The target is alpha-amylase from Streptomyces.

Target sequence: MSWIRKTSVTAMALAAAGLSVVATAPAAQAKAGDTAPSCVNRYIDGDTANRYVYVSLTNNCKTTKKVKVDIRLGKDSPCWTLKPGANKKWTYEGIGSYRKTVLC

Starting nanobody binder, numbered sequentially rather than by an antibody scheme: EVQLVESGGGVVQPGGSLRLSCAASGFTIGKNYMYWYRQAAGIERELIASISTDGGTKYVDSVKGRFTISRDNSENTMYLQMNSLRAEDTGLYYCATLLRIGGLPVVVWGQGTLVTVSS

In silico complex, binder last:
Amino acid sequence: MSWIRKTSVTAMALAAAGLSVVATAPAAQAKAGDTAPSCVNRYIDGDTANRYVYVSLTNNCKTTKKVKVDIRLGKDSPCWTLKPGANKKWTYEGIGSYRKTVLC
Amino acid sequence: EVQLVESGGGVVQPGGSLRLSCAASGFTIGKNYMYWYRQAAGIERELIASISTDGGTKYVDSVKGRFTISRDNSENTMYLQMNSLRAEDTGLYYCATLLRIGGLPVVVWGQGTLVTVSS
Repeated sequence: MSWIRKTSVTAMALAAAGLSVVATAPAAQAKAGDTAPSCVNRYIDGDTANRYVYVSLTNNCKTTKKVKVDIRLGKDSPCWTLKPGANKKWTYEGIGSYRKTVLC
Repeated sequence: EVQLVESGGGVVQPGGSLRLSCAASGFTIGKNYMYWYRQAAGIERELIASISTDGGTKYVDSVKGRFTISRDNSENTMYLQMNSLRAEDTGLYYCATLLRIGGLPVVVWGQGTLVTVSS
């Protein structure tokens, strides 16, 4: 008479496995205003003597990116849509300096 | 003749407030980006605030939330409201703009107005 030992094996081994999905990456959801990823290559050349900032952006990412240049205390660039491999050259004339390239 | 004239500087205790004015003549203030700079003794002028043609404003972190740039296009005058003043805000305050004069970009400055924050 030993009918008791059958029930302990149905332990809920499943519960721990579900938490491994915690690695889904909310950080992959870039937002407008965030710094553009490093695969958007930046070339910046500022000429403060003549109040120019020269910017060349190349999207070396695998996906289309919408980017703009943030000018510190000045007029930002338009928002540009760059497909993979696309390049945009832009010249800023004015007061302010290059701050960063951001998603828009 | 293009001119910028600042006024409203003075001596104030820490935590106090001042409003600076920048009266423009010879150009239309509302058609140009306008800027405030400050200069502490022995330091290069620091750009601290800007106002765009559509009224958008930007600030450096050290003044954000305490200073407010604005303008009155009917008076052709820009303002800087300075609240919660600190000793580190002491300096000569200038307004400025970039104009094209003779086809060249030229920064036009005022003479400055002195702000002293002292207990």

All structures and binding effects described here are computed, not measured.

## Mutant 1: S50L

Binder S50, in CDR2, lies against target L73 and forms a hydrogen bond to its backbone. With S50L, the nanobody is less likely to bind, by the model, and the starting design remains the parent sequence. The mutant cannot be placed reliably on the target. Leucine has no hydroxyl to make the hydrogen bond and may be too large for so close an approach.

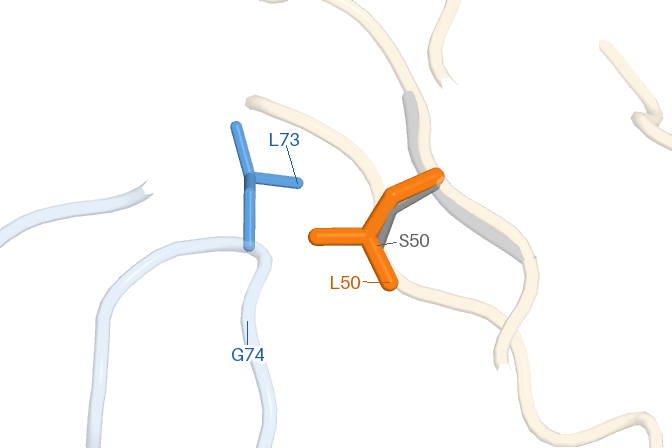
S50L is overlaid on the parent complex near target L73 and G74, with the old side chain gray, the new one orange and target residues blue. These views use one predicted model apiece and draw its polar contacts as dashes; the discussion ignores those that don't recur across predictions.

## Mutant 2: Y35H/P105L

Binder Y35, in CDR1, rests against target I95, while P105, in CDR3, only grazes target E93. The predicted effect of Y35H/P105L is positive, and this mutant becomes the parent sequence. H35 retains the contact with I95 and L105 now lies against E93, although binder V107 loses its contact with I95. The gain may reflect fuller packing at position 105, a better fit of the smaller ring at position 35, or both; neither mutation is tested alone.

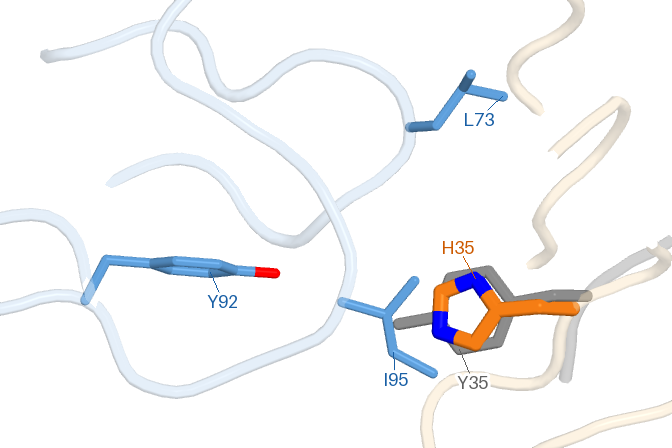
Y35H is shown with target L73, Y92 and I95.

## Mutant 3: K58E

In the new parent sequence, K58 of CDR2 forms salt bridges with target D70 and D76, donates hydrogen bonds to the backbone of I71 and G74, and touches L73. K58E makes binding much less likely, by the model, and is discarded. No dependable binding geometry emerges. Glutamate probably repels the two aspartates, and it cannot replace lysine as a donor to the backbone.

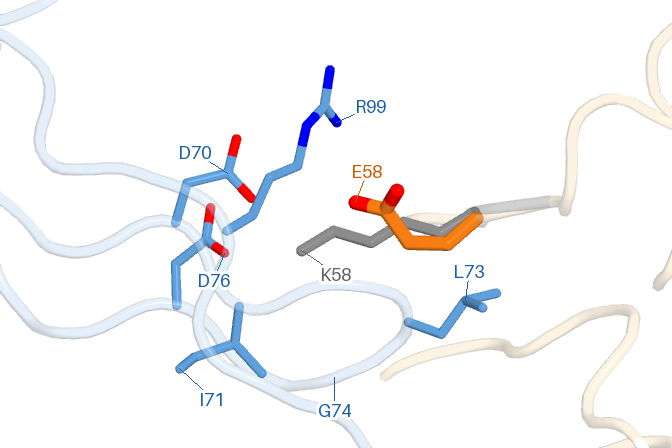
K58E is overlaid on the parent complex among target D70, I71, L73, G74, D76 and R99.

## Mutant 4: K58Y

K58Y replaces the same binder lysine, the partner of target D70 and D76, with a neutral aromatic residue. The predicted effect is strongly negative, so lysine stays. The mutant's contacts are uncertain. Because an uncharged replacement also fares poorly, repulsion is unlikely to be the whole explanation at this position: the site appears to need a positive group on a long, flexible chain.

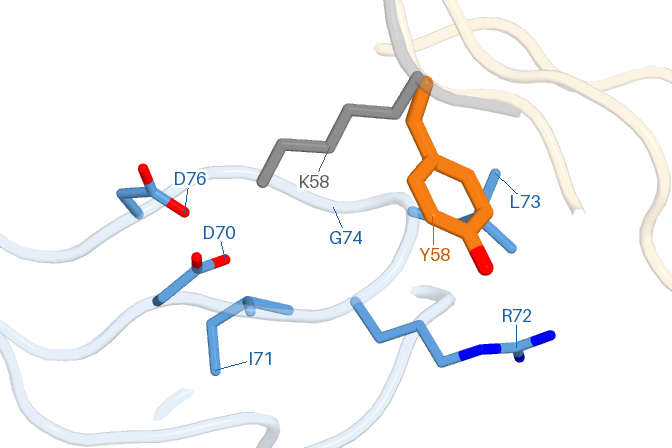
K58Y is superimposed on the parent complex beside target D70, I71, R72, L73, G74 and D76.

## Mutant 5: K58L/L98I

This mutant removes the charge of binder K58 and also changes CDR3 residue L98, which contacts target R51, G94 and I95. By the model, it is far less likely to bind, and neither mutation is kept. Its position on the target is unresolved. Leucine preserves the hydrocarbon character of lysine but none of its polar bonds, which could account for the loss, although the share due to L98I cannot be separated.

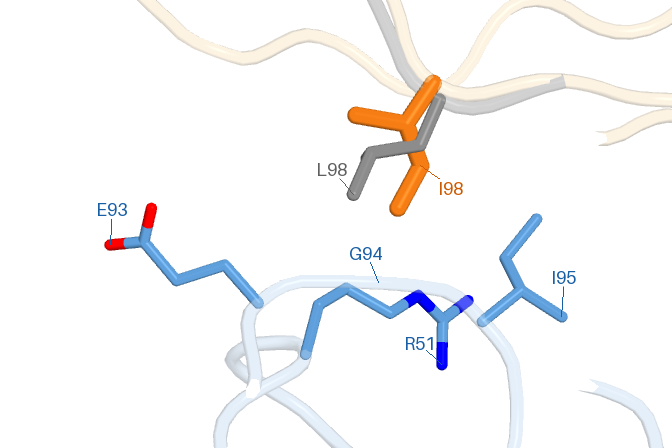
L98I is overlaid on the parent complex with target R51, E93, G94 and I95.

## Mutant 6: L98I/L105H

Both mutations fall in CDR3, where binder L98 meets target R51, G94 and I95, and L105 meets E93. Together they have a large negative predicted effect, and both leucines are retained. The model offers no trustworthy complex. Isoleucine branches closer to the backbone and may fit the surface poorly, while histidine makes position 105 more polar. Either change could be responsible.

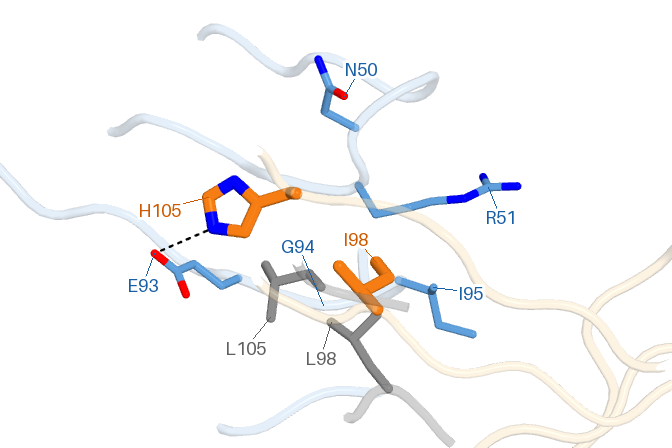
L98I/L105H is shown with target N50, R51, E93, G94 and I95.

## Mutant 7: T97W

Binder T97, at the start of CDR3, makes only marginal contact with target I95. The model finds T97W much less likely to bind, leaving the parent sequence unchanged. No new contacts can be assigned with confidence. The loss of so slight a contact hardly explains the result; the bulky indole may instead crowd its neighbours or displace the loop.

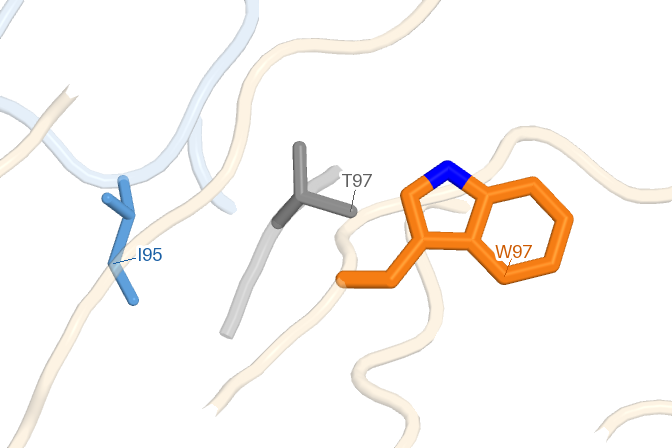
T97W is shown next to target I95.

## Mutant 8: Y59F/L98F

Binder Y59, in CDR2, just brushes target L73, whereas L98 sits against target R51, G94 and I95. For Y59F/L98F the predicted effect is strongly negative, and the pair is dropped. The bound arrangement is uncertain. Phenylalanine may be too bulky at position 98, but a role for the lost hydroxyl of Y59 cannot be excluded.

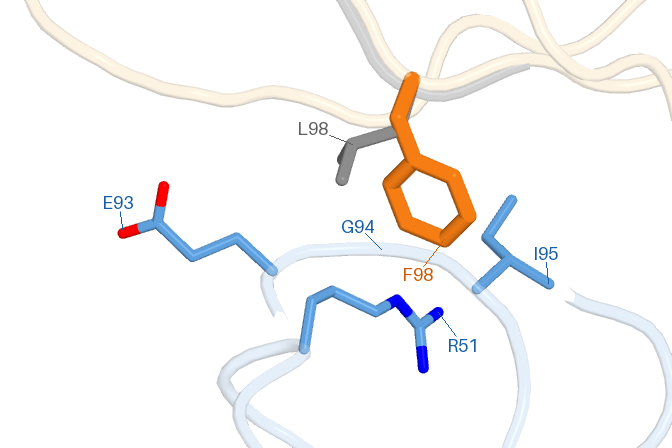
L98F is superimposed on the parent complex near target R51, E93, G94 and I95.

## Mutant 9: S50D

S50D puts a short acidic side chain where the binder serine touches target L73 and bonds to its backbone. Binding becomes far less likely, by the model, and serine is kept. The prediction does not settle on a complex. Aspartate is polar, but it is larger than serine, lacks its hydroxyl donor and probably pays a penalty for burying a charge beside L73.

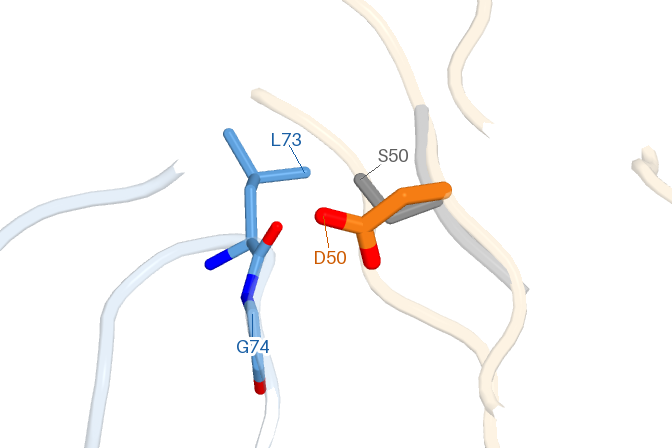
S50D is overlaid on the parent complex beside target L73 and G74.

## Mutant 10: R100Y

Binder R100, in CDR3, forms a salt bridge with target E93. R100Y has a negative predicted effect and is not carried forward. Where the tyrosine would sit is unclear. The simplest inference is that the charge pair helps hold CDR3 on the target and that a neutral ring cannot substitute for it.

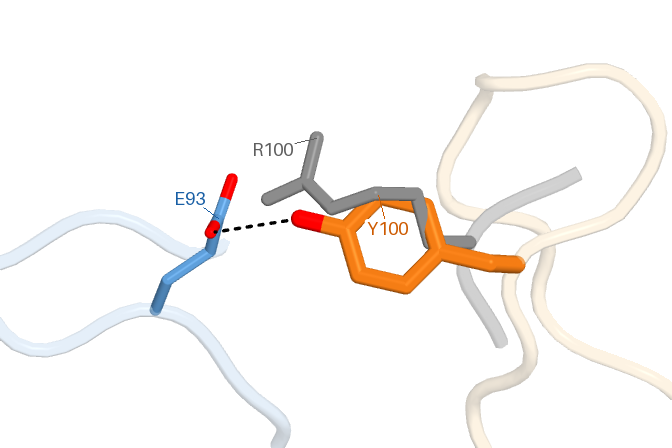
R100Y is shown with target E93.

## Mutant 11: S50I

S50I introduces a branched hydrophobic residue in place of the binder serine that bonds to the backbone of target L73. This mutant is much less likely to bind, by the model, and is set aside. It yields no reliable interface. As with leucine, any hydrophobic contact with L73 apparently fails to make up for the added bulk and the missing hydrogen bond.

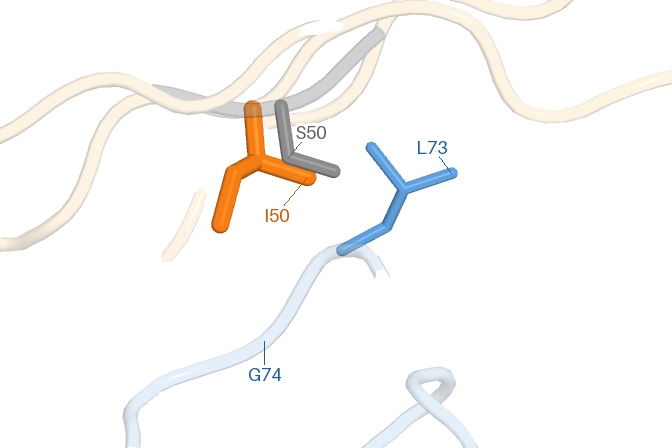
S50I is shown beside target L73 and G74.

## Mutant 12: S50E

S50E places a longer, more flexible acid at the same binder position, against target L73. The predicted effect is large and negative, so S50 remains. Again the contacts cannot be established. Two hydrophobic and two acidic replacements all fare worse, suggesting that the small size and hydroxyl of serine are what suit this stretch of target backbone.

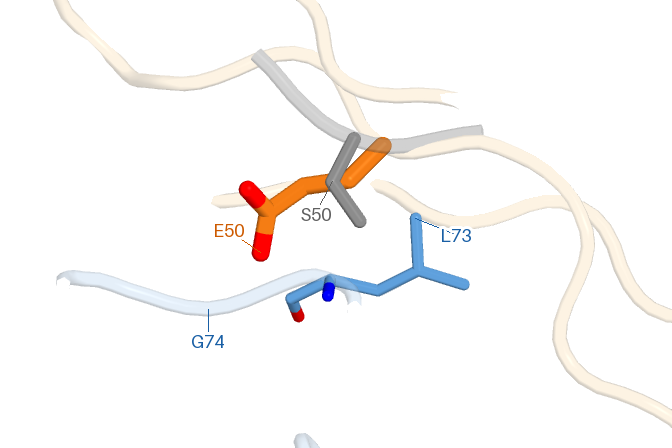
S50E is shown with target L73 and G74.

## Mutant 13: H35M

Binder H35, acquired in mutant 2, contacts target I95. By the model, H35M leaves the nanobody far less likely to bind, and histidine is retained. No well-defined complex results. Methionine would seem a reasonable partner for isoleucine, so hydrophobic contact alone does not explain the outcome. Tyrosine and histidine both support an interface, which suggests a preference for a flat ring bearing a polar group.

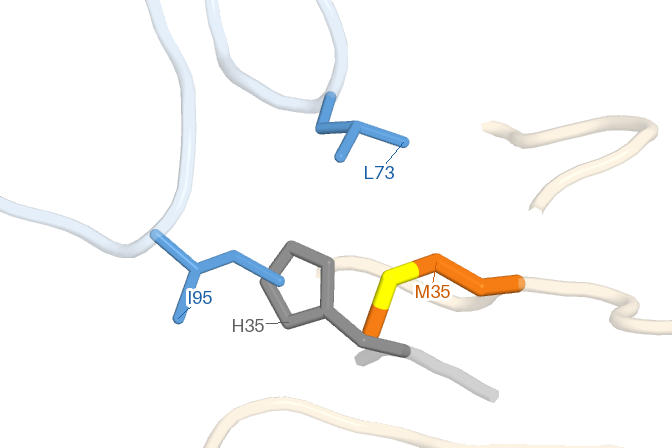
H35M is shown near target L73 and I95.

## Mutant 14: Y33K/K58P

Binder Y33, in CDR1, lies against target G74 and K75, and K58 engages target D70, D76 and the intervening backbone. The predicted effect of Y33K/K58P is strongly negative, and neither mutation is adopted. The model cannot position this mutant with confidence. Proline removes the lysine's polar bonds and may distort the binder backbone, while K33 may be repelled by target K75. The other K58 mutants suggest that losing this lysine could suffice, so Y33K cannot be judged separately.

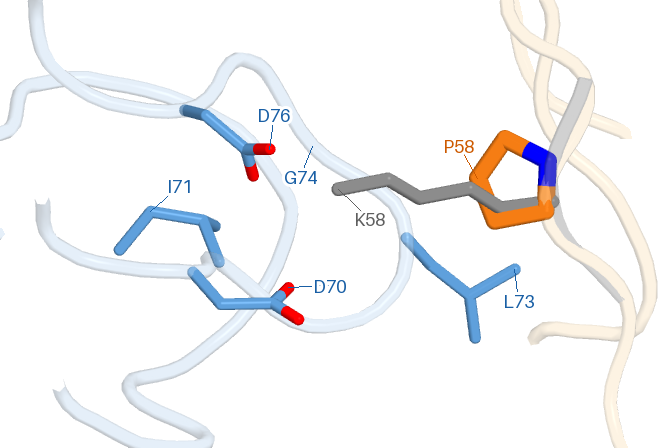
K58P is overlaid on the parent complex among target D70, I71, L73, G74 and D76.

## Mutant 15: L105Y

Binder L105 rests against target E93, and L105Y enlarges it to an aromatic residue. The mutant is much less likely to bind, by the model, so leucine stays. Its interface is undetermined. Both proline and leucine are accommodated here, so the position may favor a compact aliphatic side chain over a long, rigid ring with a polar tip.

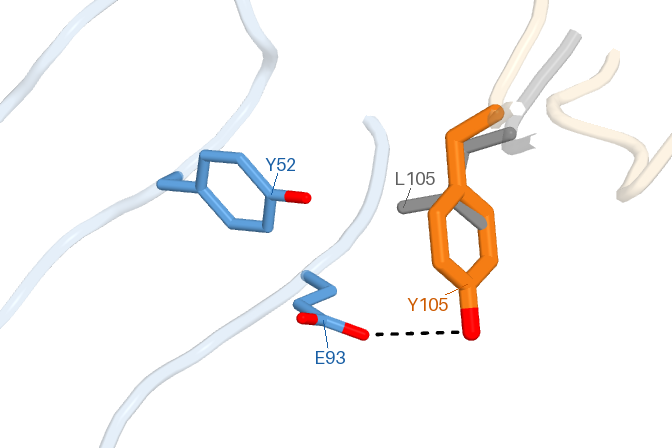
L105Y is shown with target Y52 and E93.

## Mutant 16: Y33Q

Binder Y33 touches target G74 and K75 without forming hydrogen bonds to them. Y33Q has a large positive predicted effect and joins Y35H/P105L in the parent sequence. Q33 forms hydrogen bonds to the backbone of target K75 and to target Y92. The slimmer, flexible glutamine, whose amide can both donate and accept, probably reaches polar partners that the tyrosine ring could not engage.

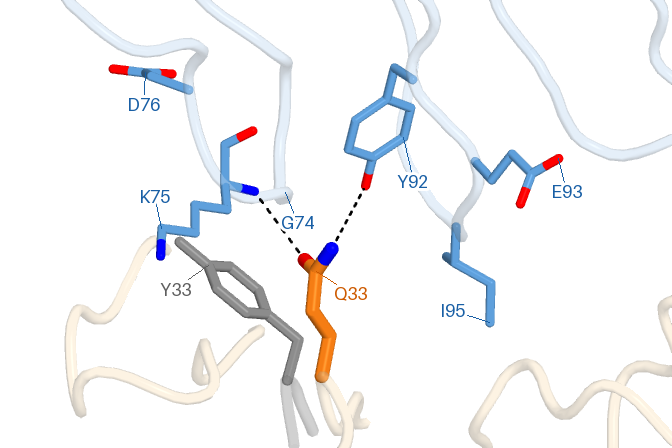
Y33Q is shown with target G74, K75, D76, Y92, E93 and I95.

## Mutant 17: T53D

Binder T53, in CDR2, makes only glancing contact with target K75. With T53D the nanobody is more likely to bind, by the model, and the mutation is kept. D53 lies against K75 and forms a salt bridge with it. Elsewhere, binder Q33 gains contact with K75, H35 gains a hydrogen bond to the backbone of target L73, and framework Y37 meets target I95. The new charge pair is the likely cause of the gain and may also seat the surrounding interface more closely.

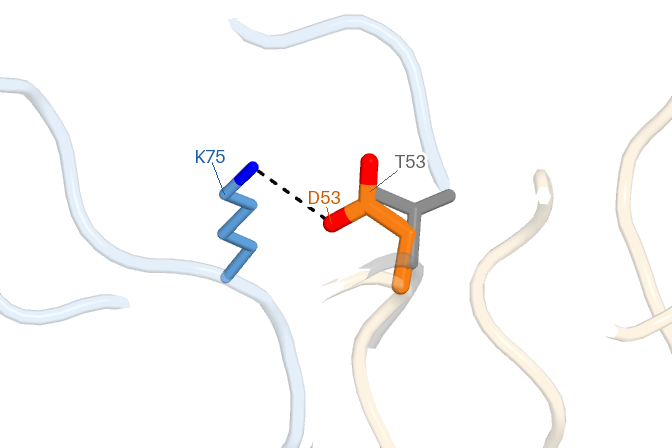
T53D is shown beside target K75.

## The final design and what the predictions favor

The best design overall is Y33Q/Y35H/T53D/P105L, which by the model is far more likely to bind than the starting nanobody and has a confidently predicted interface.

Final sequence: EVQLVESGGGVVQPGGSLRLSCAASGFTIGKNQMHWYRQAAGIERELIASISDDGGTKYVDSVKGRFTISRDNSENTMYLQMNSLRAEDTGLYYCATLLRIGGLLVVVWGQGTLVTVSS

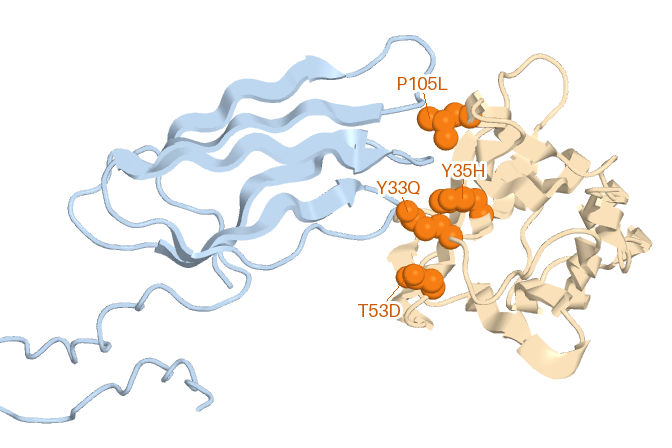
The whole final complex is shown with the target pale blue, the binder pale orange and the side chains that differ from the start as orange spheres.

The predictions favor a binder that engages two stretches of the target, D70 to D76 and Y92 to I95. Along the first, they favor matched charges and backbone hydrogen bonds: lysine at binder position 58 for target D70 and D76, aspartate at 53 for target K75, and a small serine at 50 for the backbone of L73. Glutamine at 33 and histidine at 35 span the two stretches, the former reaching target K75 and Y92 and the latter L73 and I95.

Around the second stretch, the modelled interface relies more on nonpolar contact. Binder Y37, L47 and L98 surround target I95, and L98 and V107 meet nearby target R51. Target E93 is best served, among the residues tried, by arginine at 100 and leucine at 105. Binder positions 37, 47 and 107 are never mutated and 98 changes only in pairs, so their preferences are less certain.

The predictions disfavor removing the positive charge at 58 or 100, larger hydrophobic or acidic residues at 50, methionine at 35, and bulky aromatics at 97 or 105. The single mutations they reward supply a modestly sized polar side chain that complements a nearby target group while leaving the existing anchors in place.